Shaping a minibinder against MraZ

A lone tryptophan marks a mostly helical site on MraZ, a transcriptional regulator from Bacillota. Here a 77-residue minibinder is edited against that site, each round starting from the best design so far, the current lead. Every structure and every effect on binding below comes from computation, with no experiment behind it.

Target sequence: MEGIYEHTIDAKGRLFIPAKIREELGETFYVTLSSETCLAAYSQEKWQKMKEKVNAMNTIAQKRARPLFAHAAKCELDGQGRILLPQNLRDFAGLLKDVTVVGCGETAEFWDSAAWAKTDTQEVTPENIKQMFMELDF

Starting binder: SSEREELERKLRKLRAFLRFVEEYRGRLVYYYVKLKRDGAADEEFLELIRRHIPLLAELMEEVMEKIREVMEKLAAL

Round 1. A40L enlarges a binder loop residue that grazes target A114. Does it improve recognition of the target? Result: No, predicted recognition is unaffected. Leucine also just grazes A114, so the extra bulk seems to find little use. The starting design remains the current lead.

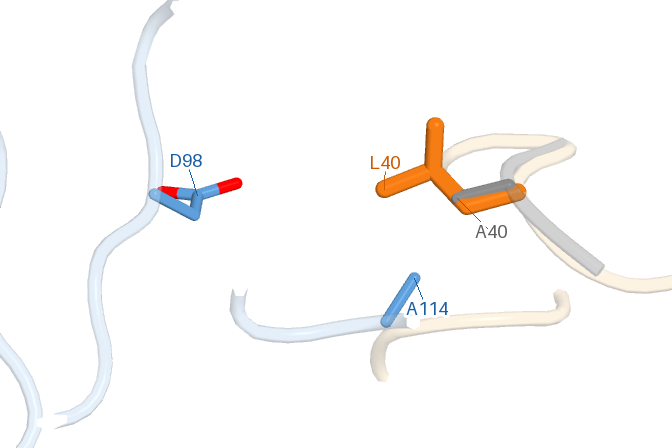
A40L near target D98 and A114, with the old side chain gray, the new one orange and target residues blue. Each close-up shows one of several predicted models, with close polar atoms joined by dashes; the discussion ignores those that don't recur across predictions.

Round 2. K66N replaces a lysine on the binder's second helix that lies against target F138 and hydrogen-bonds to its backbone. What does this do to affinity? Result: Nothing meaningful; predicted affinity holds steady. The asparagine cannot be placed reliably, but the lysine's contacts appear dispensable. K66 stays.

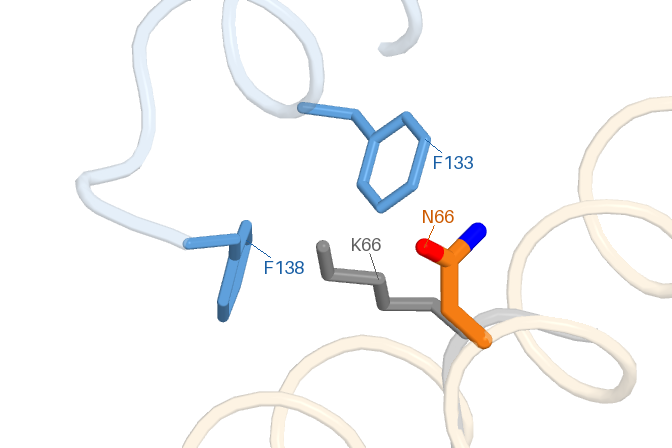
K66N with target F133 and F138.

Round 3. L35R puts a charge on the binder's first helix, where leucine rests against target A114. Does the binder hold on more or less avidly? Result: Apparently neither; modelled binding is unchanged. Arginine only brushes A114, while binder D42 gains a salt bridge to target K118, perhaps offsetting the lost packing. L35 stays.

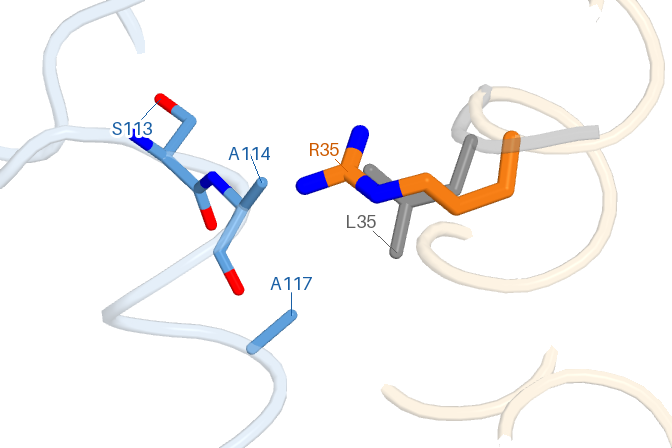
L35R with target S113, A114 and A117.

Round 4. L59I reshapes a second-helix leucine that contacts target I129, K130 and F133. Which binds more strongly, the variant or the current lead? Result: The variant is predicted to be stronger. Isoleucine keeps I129 and K130 and trades F133 for P126. Branching nearer the backbone may suit the start of this target helix. L59I is carried forward.

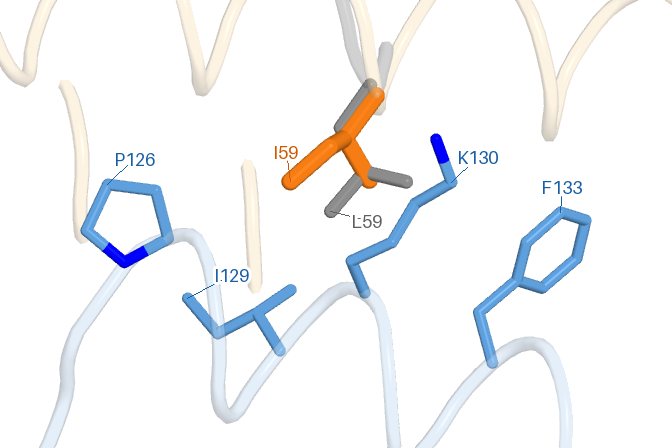
L59I with target P126, I129, K130 and F133.

Round 5. V63D puts an acid in place of the binder valine that meets target F133. Does binding get worse or better? Result: Worse, the prediction says. The aspartate's position is uncertain, but a carboxylate would probably give up water for little return against a phenyl ring. V63 stays.

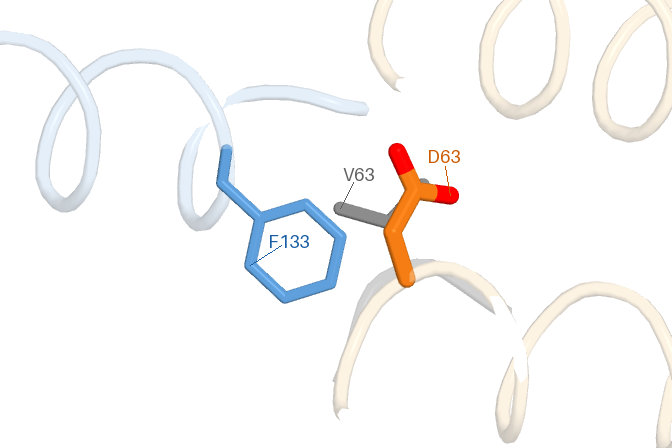
V63D with target F133.

Round 6. Y31F removes the hydroxyl from a first-helix tyrosine that hydrogen-bonds to target W116 and D120 and packs against them, A117 and T121. What is that likely to do to binding? Result: Diminish it, according to the model. There is no dependable placement for the phenylalanine, but since only the hydroxyl differs, its hydrogen bonds are the probable loss. Y31 stays.

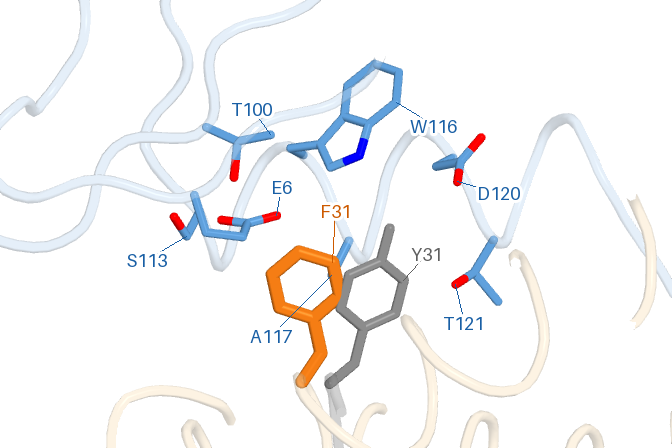
Y31F with target W116, A117, D120 and T121.

Round 7. R27N shortens and neutralizes a first-helix arginine that lies against target I4 and forms a salt bridge with D120. Does recognition improve? Result: No, predicted recognition worsens. Where the asparagine sits is unclear, though it presumably lacks both the reach and the charge for those partners. R27 stays.

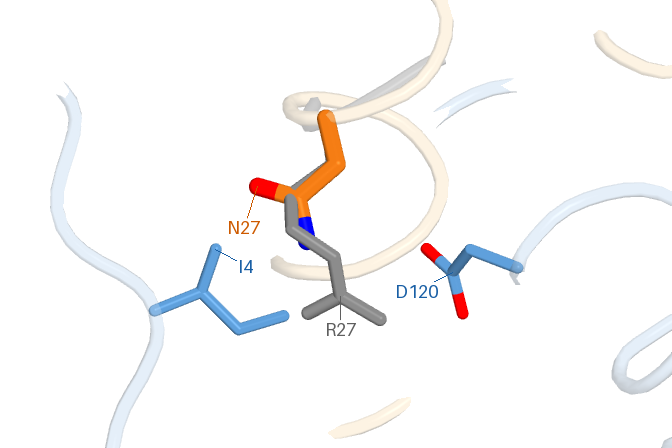
R27N with target I4 and D120.

Round 8. Y31L puts a branched aliphatic side chain in place of the binder tyrosine bonded to target W116 and D120. What happens to affinity? Result: Predicted affinity falls sharply. Leucine's contacts are unresolved. The drop exceeds phenylalanine's, suggesting that the ring contributes as well as the hydroxyl. The edit is dropped.

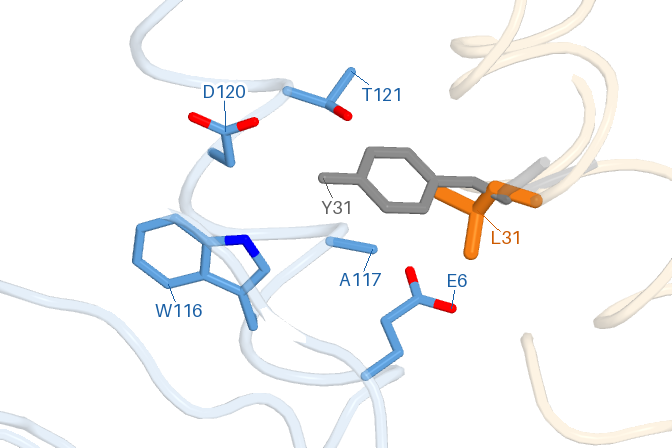
Y31L with target W116, A117, D120 and T121.

Round 9. Y31M offers a flexible side chain for the same tyrosine's place against target W116, A117, D120 and T121. Is binding more or less avid? Result: Far less avid, by the computation. Methionine has no reliable placement either. Flexibility seems no substitute for a flat ring with a polar tip, and Y31 stays.

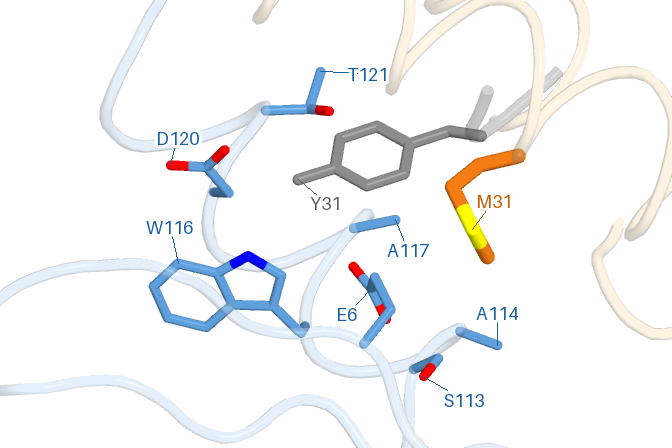
Y31M with target W116, A117, D120 and T121.

Round 10. F45E gives an acid to the binder's second helix, where phenylalanine covers target A117, K118 and T121. Does the variant or the current lead rank higher? Result: The current lead is predicted to bind more strongly. Glutamate could in principle pair with K118, but the model cannot place it with confidence. Losing the ring's nonpolar cover is the likely cost. F45 stays.

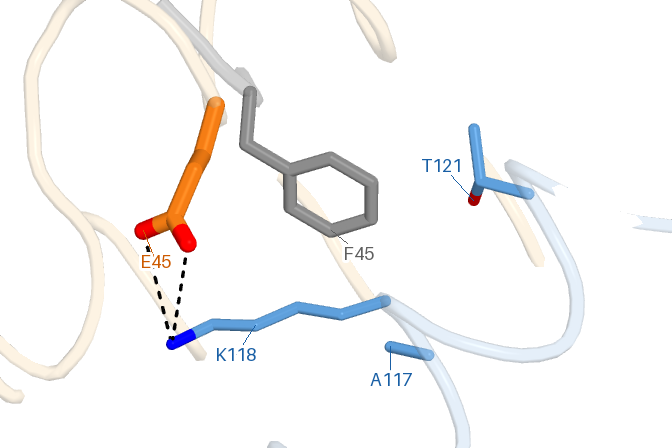
F45E with target A117, K118 and T121.

Round 11. R27K keeps the positive charge of the binder arginine that contacts target I4 and D120. Is binding worse or better for it? Result: Most likely worse, in the model. Lysine preserves the D120 salt bridge but loses I4. Charge alone seems insufficient, and arginine's longer reach and flat tip may supply the packing. R27 stays.

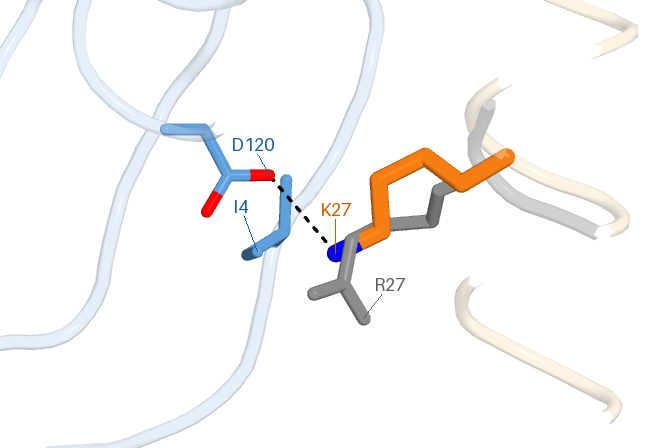
R27K with target I4 and D120.

Round 12. K34L swaps in a nonpolar side chain for a first-helix lysine that touches target D98 and forms a salt bridge with it. What is the likely effect on binding? Result: It is predicted to be enhanced. Leucine settles against target S113. Binder L35 gains target A117 and K118, binder Y24 gains a hydrogen bond to the D120 backbone, and binder F45 loses A117. Closer seating of the first helix may outweigh the salt bridge. K34L is carried forward.

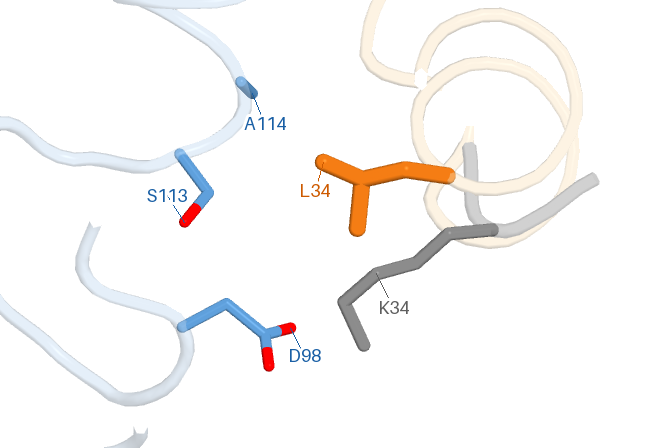
K34L with target D98, S113 and A114.

Round 13. E62M replaces a second-helix glutamate that forms a salt bridge with target K130. Does it confer better recognition? Result: No, computed recognition is about the same. Methionine lies against K130 and F133, while binder Y24 loses its bond to the D120 backbone. Gains and losses may cancel. E62 stays.

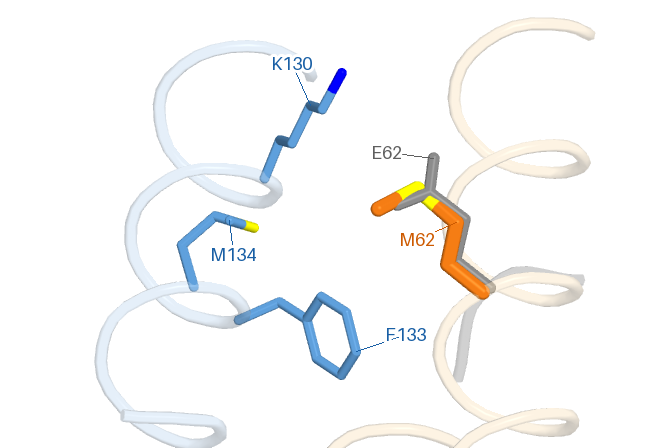
E62M with target K130, F133 and M134.

Round 14. R27Y brings an aromatic ring to the binder position where arginine now contacts target I4 and pairs with E6. What does it do to affinity? Result: It lowers predicted affinity greatly. The tyrosine's position is uncertain. Like asparagine it lacks a charge for the nearby acids, and its rigid bulk may add a poor fit. R27 stays.

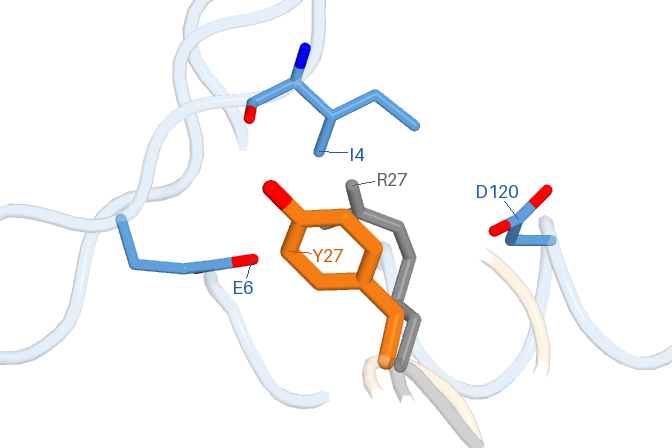
R27Y, laid onto the earlier design's pose, with target I4, E6 and D120.

Round 15. Y24H shrinks a first-helix ring that hydrogen-bonds to the backbone of target D120 and V124 and rests on V124 and I129. Does the binder bind more or less avidly? Result: Much more avidly, the model suggests. Histidine retains the hydrogen bond and packing at V124 but gives up D120 and I129. The smaller ring may fit this target loop more comfortably, though the contacts alone do not explain so large a gain. Y24H is carried forward.

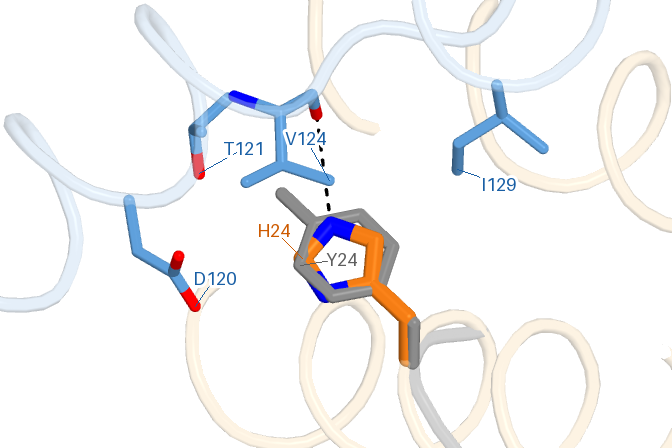
Y24H with target D120, T121, V124 and I129.

Round 16. A41Q lengthens a binder loop residue that just reaches target K118. Which is stronger, the variant or the current lead? Result: The current lead, as predicted binding weakens. Glutamine makes no lasting target contact. Binder L35 loses target A117 and K118, and binder A40 loses its backbone hydrogen bond to K118. Binder D42 pairs with K118 and binder F45 regains A117, but that apparently fails to repay the disturbance around the loop. A41 stays.

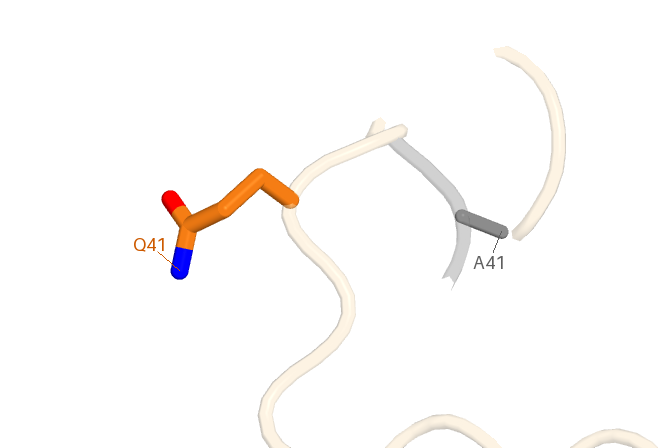
A41Q, with the old binder laid onto the new pose and no target residue close enough to draw.

The best design overall combines L59I, K34L and Y24H. It is predicted to bind far better than the start, with a confidently modelled interface.

Final binder: SSEREELERKLRKLRAFLRFVEEHRGRLVYYYVLLKRDGAADEEFLELIRRHIPLLAEIMEEVMEKIREVMEKLAAL

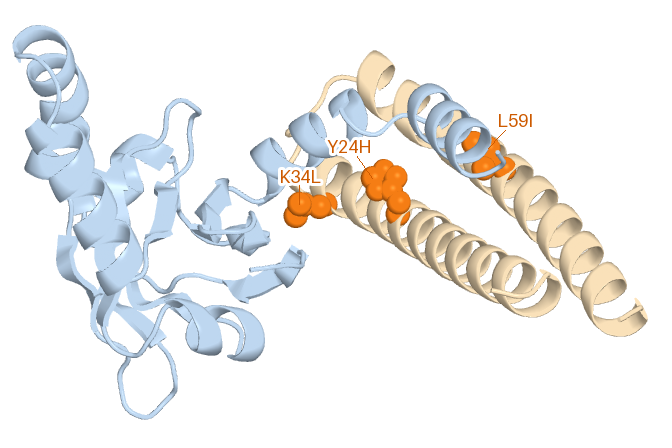
The final complex, with the target pale blue, the binder pale orange and the side chains that differ from the start as orange spheres.

What does this target want from a binder? On the first helix, the predictions favor tyrosine at 31, with its ring and its hydrogen bonds to target W116 and D120, and arginine at 27, which combines packing on target I4 with a charge for D120 or E6. They prefer histidine to tyrosine at 24, against the target V124 loop, and leucine to lysine at 34, beside target S113.

On the second helix, they favor nonpolar side chains: phenylalanine at 45 over target K118 and T121, isoleucine at 59 against P126, I129 and K130, and valine at 63 on F133. Binder F17 and F20 also pack on target I129 but were never varied. Binder positions 35, 40, 62 and 66 each tolerated the one edit tried.

The predictions argue against acids at binder positions 45 and 63, glutamine at 41, and every replacement tried at 27 and 31, above all tyrosine at 27 and aliphatic side chains at 31.